A binder for this site had to combine two kinds of chemistry: satisfying the backbone hydrogen bonds of exposed β-strands and covering a largely nonpolar helical surface beside them. The target was a UmuC domain-containing protein from Lactococcus, and the starting design was a 91-residue minibinder. All structures and reported effects on binding came from computation, not experiment.

Target: MGLYIQSNLQILEILATFTSRAEIHPYSIDESFLDVTESLDYFFPDEGDYYKKMDLMAQKIQRAIYHQTGLYVTIGMGDNPLLAKLAMDNYAKHSANMRALIRYEDVEEKVWSIQEMTDFWGD

Starting design: SKKHLFASAGDDDDFDPLMLKAAKIMLMIHRARRRGDEEAIERLLEILERLEKEAERSIEFAGERRVILMFIDELMREVRSILREFRRRRQ

Each round mutated the parent sequence, the best binder so far, and was compared with it. Mutated residues are always the binder's.

## Round 1

M26E and H30I changed the first helix, where M26 lay against target L82 and L83, and H30 against V107. The variant was predicted to bind worse. It found no reliable pose, though a charge among leucines was a plausible liability.

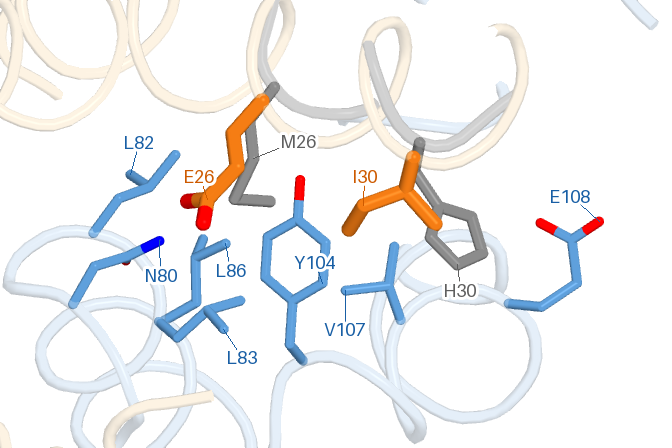
M26E and H30I laid onto the parent's pose near target L82, L83 and V107, with old side chains gray, new ones orange and target residues blue. Dashes in these pictures mark polar contacts in a single prediction; only those that persist from model to model count as bonds in the text.

## Round 2

K24E and L27N replaced residues touching target F120 and the V111/W112/M117 patch, respectively. Predicted binding was worse, and the placement was uncertain. Asparagine probably suited that greasy patch poorly, but its effect was not isolated.

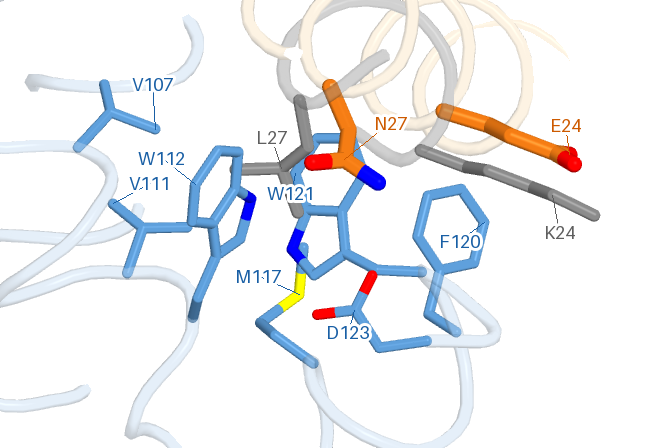
K24E and L27N near target V111, W112, M117 and F120.

## Round 3

K3G and F15R changed two loop residues. K3 had touched target L40, Y51 and M54 and paired with D79, while F15 rested on K85 and L86. The variant was predicted to bind better and became the parent sequence. G3 kept the backbone hydrogen bonds to target V36 and T37 and added one to Y50, perhaps offsetting R15's closeness to the like-charged K93.

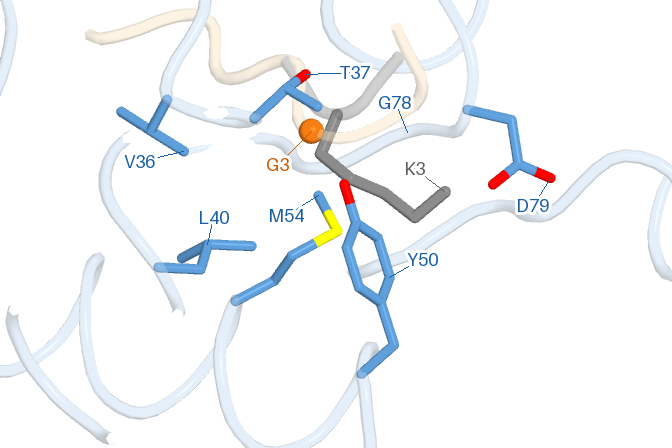
K3G near target V36, T37 and Y50.

## Round 4

S1L, G10M and R15H altered loop residues that had hydrogen-bonded to target D35, bonded to D30 and sat near K93, respectively. The variant was predicted to bind about equally well and was not kept. The replacements touched target Y50, E31 and D89, possibly just making up for the lost hydrogen bonds.

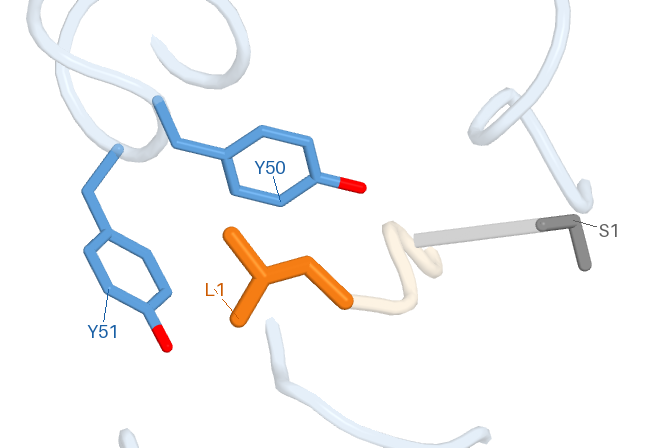
S1L near target Y50 and Y51, with the old binder laid onto the new pose.

## Round 5

H4R changed a strand residue nestled against target D35, N80 and P81, while M26E again replaced the methionine beside L82 and L83. This pair was predicted to bind far worse. No dependable pose emerged; arginine's bulk, glutamate's charge or both could have been responsible.

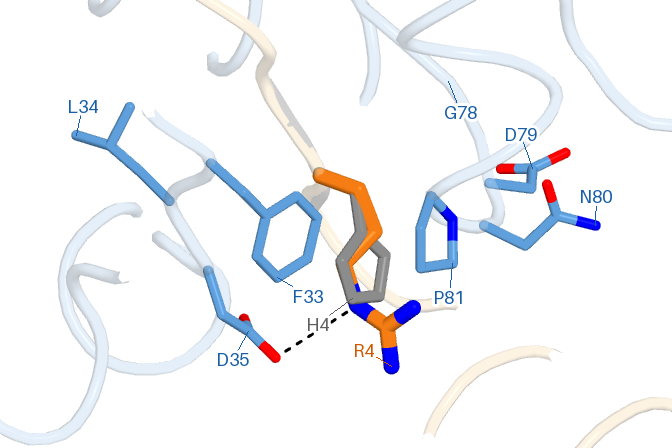
H4R near target D35, N80 and P81.

## Round 6

E64A and I68V shortened two third-helix residues that leaned on target Y27. Predicted binding was essentially unchanged, and the parent sequence stayed. A64 still reached Y27 while V68 only grazed it, suggesting that neither full side chain was essential.

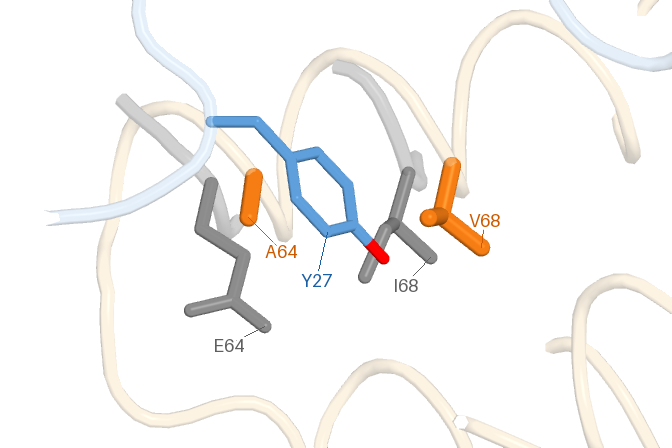
E64A and I68V beside target Y27.

## Round 7

A7V enlarged a strand residue whose backbone paired with target S32. The mutant was predicted to bind about as well and was dropped. Valine reached target L34, V73 and I75, but binder L5 lost its packing on L34, so the changes may have cancelled.

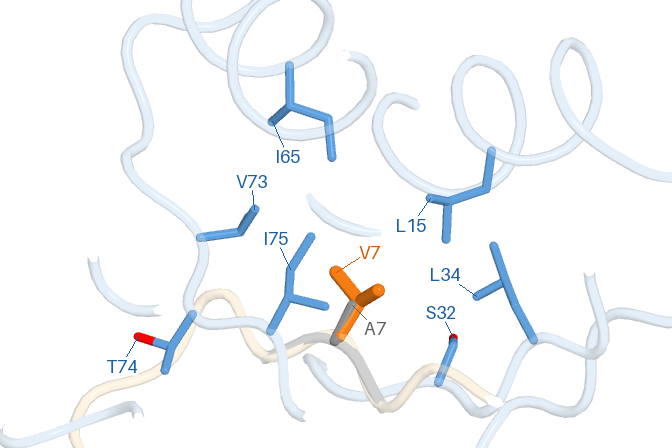
A7V near target S32, L34, V73 and I75.

## Round 8

S1Y, K24A and E64I replaced residues contacting target D35 and T37, M117, and Y27, respectively. Together they were predicted to bind worse. Y1 met target Y50 and Y51, and I64 stayed on Y27, but A24 lost steady contact. That loss and several vanished hydrogen bonds may have outweighed the aromatic packing.

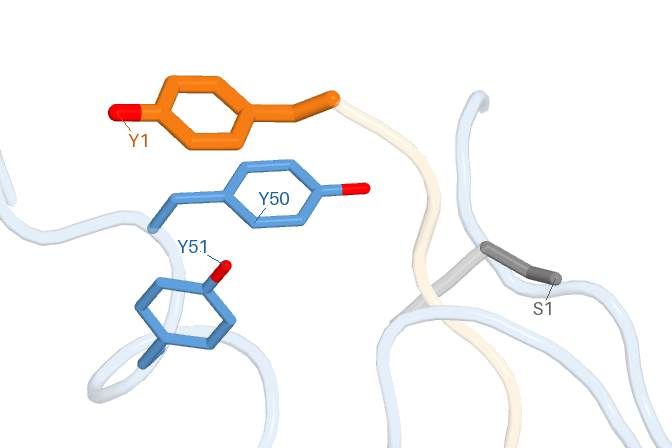
S1Y near target Y50 and Y51, with the old binder laid onto the new pose.

## Round 9

H4N replaced the histidine against target D35, N80 and P81, and F71M a third-helix ring against F33, P81 and L82. The variant was predicted to bind far better and became the parent sequence. N4 added hydrogen bonds to the target backbone at G78 and D79, while M71 covered P81, L82 and K85. A compact amide and a flexible methionine may have fitted more closely than the rings, though neither was tested alone.

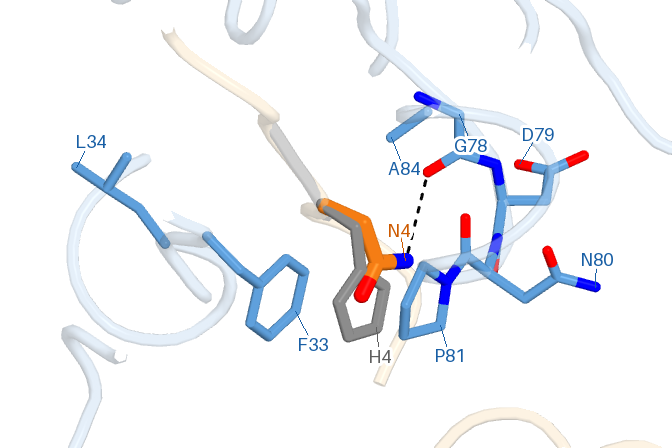
H4N near target G78, D79, N80 and P81.

## Round 10

R34I removed a salt bridge to target E108, and L75F enlarged a residue that grazed L82. The pair was predicted to bind worse. F75 did settle against L82, but apparently could not repay the lost charge pair and thinner packing elsewhere.

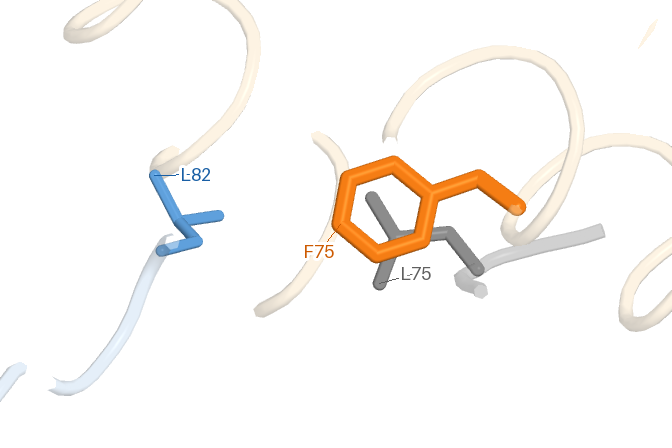
L75F beside target L82.

## Round 11

H30F alone replaced the histidine resting on target V107. It was predicted to bind better and was carried forward. Phenylalanine covered both V107 and Y104, probably because a larger, nonpolar ring matched this hydrophobic surface.

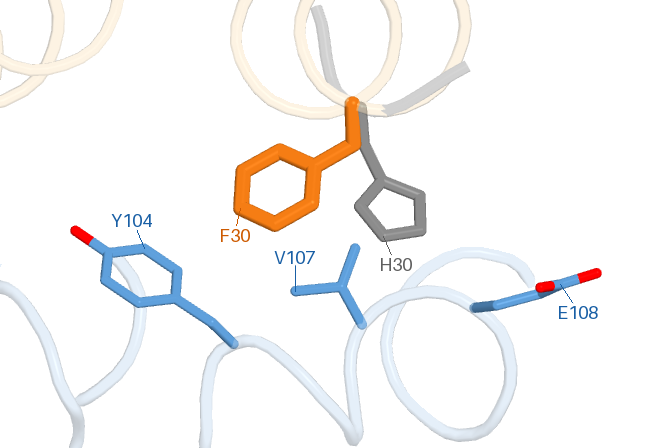
H30F near target Y104 and V107.

## Round 12

K2R, E64K and V67T came together. K2 had only brushed the target, including T37 and Y50; E64 had a backbone hydrogen bond to Y27; and V67 touched Y27 and F33. Binding was predicted to be worse. R2 engaged target T37 and Y50, but K64 lost the hydrogen bond and T67 left F33, perhaps being too polar for that aromatic surface.

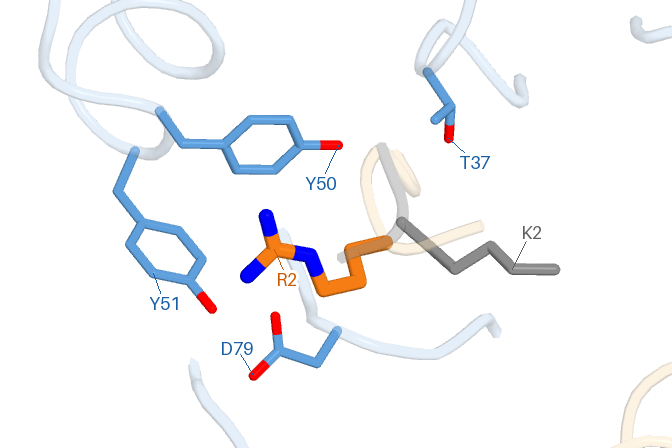
K2R near target T37 and Y50.

## Round 13

M19W, A23K and I25L changed the first helix. M19 had touched target Y27 and K85, A23 sat against L82, L86 and M117, and I25 skimmed W121. The variant was predicted to bind worse. W19 moved onto L82, K85 and L86, K23 retained only L86, and L25 made no lasting contact. A long, charged residue may have fitted alanine's nonpolar niche badly.

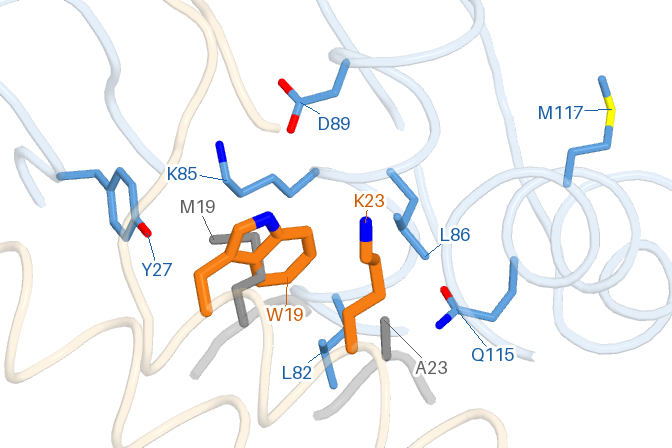
M19W and A23K near target L82, K85, L86 and M117.

## Round 14

V67A trimmed the residue on target Y27 and F33, and E78Q neutralized one that hardly reached Y104. The combination was predicted to bind far worse. Both kept their partners, and small shifts elsewhere did not clearly explain so large a drop.

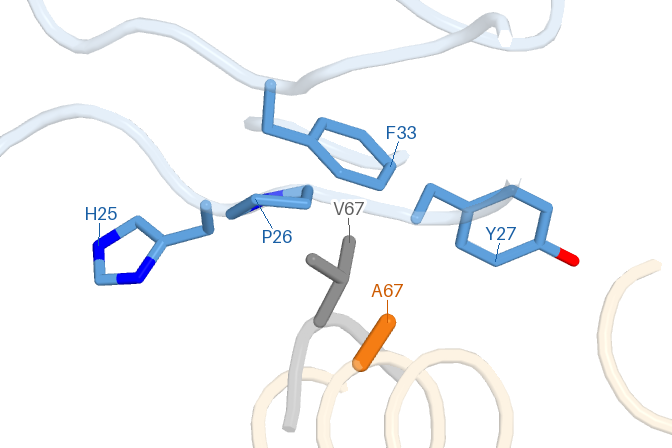
V67A near target Y27 and F33.

## Round 15

A7I, L20M and E74S replaced the alanine paired with target S32, a leucine brushing E116 and M117, and a glutamate against P81. The variant was predicted to bind better and became the parent sequence. I7 reached target L34, V73 and I75, as valine had, plus L15 and I61. M20 settled on M117, while S74 made only glancing contact. Deeper filling of the pocket plausibly helped, but the three mutations shared the credit.

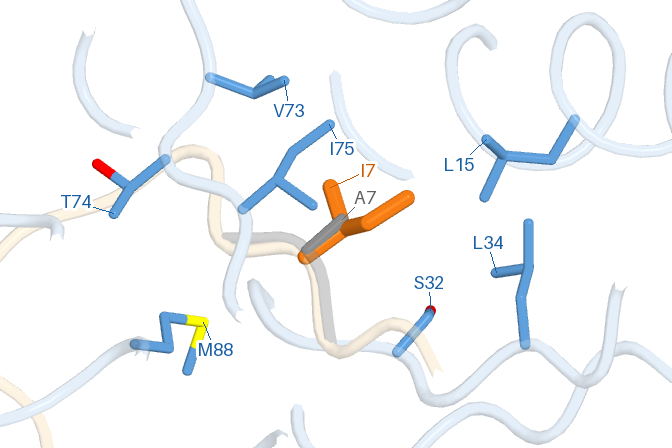
A7I near target L15, L34, V73 and I75.

## Round 16

G3I added a side chain where the binder backbone bonded to target V36, T37 and Y50. This mutant was predicted to bind worse. Isoleucine gained packing, including on target L40 and M54, but lacked the Y50 hydrogen bond, as lysine had. Glycine probably allowed a more favorable backbone approach.

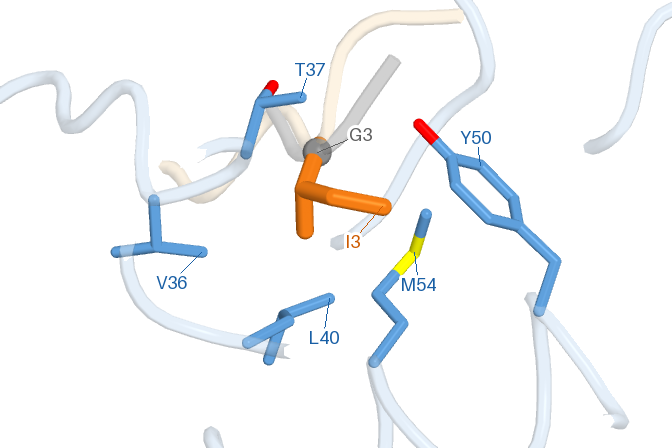
G3I near target V36, T37, L40, Y50 and M54.

## Round 17

K21L changed a residue without steady target contact, and E64D shortened one lying on target Y27. The pair was predicted to bind far worse. L21 remained uninvolved and D64 even gained a backbone hydrogen bond to Y27, so the contacts offered no explanation.

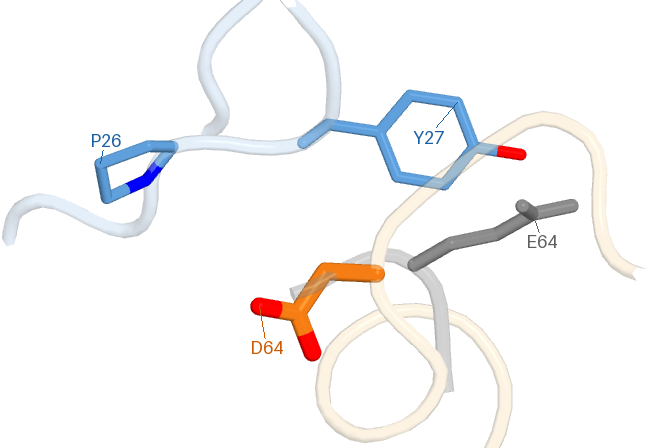
E64D near target P26 and Y27.

## Round 18

N4S, F6W and G63F were combined. N4 had bonded to the target backbone at G78 and D79, F6 sat among Y27, F33, A84, K85 and M88, and G63 skimmed P26 and Y27. Predicted binding was far worse. W6 added a hydrogen bond to target E31 and F63 met P26, but S4 lost asparagine's extra bonds. That loss, or crowding by the larger rings, was a possible cause.

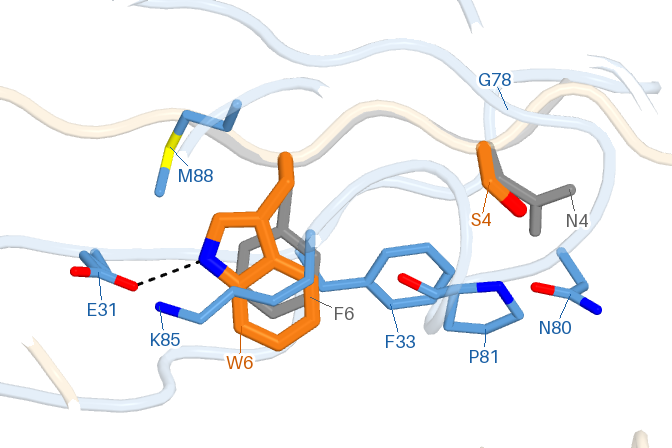
N4S and F6W near target E31, F33, G78 and M88.

## The resulting design

The best design came from round 15 and carried K3G, H4N, A7I, F15R, L20M, H30F, F71M and E74S. It was predicted to bind far better than the start, with a confidently modelled interface.

Final design: SKGNLFISAGDDDDRDPLMMKAAKIMLMIFRARRRGDEEAIERLLEILERLEKEAERSIEFAGERRVILMMIDSLMREVRSILREFRRRRQ

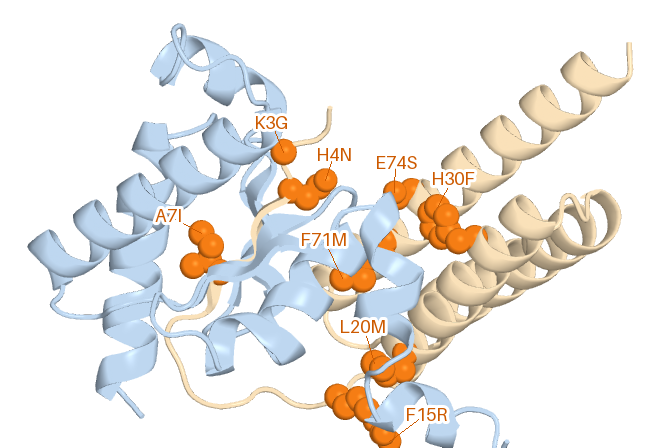
The final complex, with the target pale blue, the binder pale orange and mutated side chains as orange spheres.

The predictions favored a binder strand paired along both sides, with target S32 and L34 on one and T74, G76 and G78 on the other. The preferred binder residues there were glycine at 3, a compact amide at 4, and nonpolar L5, F6 and I7, the last reaching toward target L15 and I61.

On the binder's helices, they favored a small residue at 23, hydrophobic side chains at 26, 27, 67 and 71, phenylalanine at 30 against target Y104 and V107, and R34 paired with target E108. Only the preferences at 3 and 30 rested on single mutations; the rest were inferred from combinations or modelled contacts. The predictions argued against putting charged or polar groups on the nonpolar patches, shrinking V67, or adding bulk at the cost of hydrogen bonds to the backbone.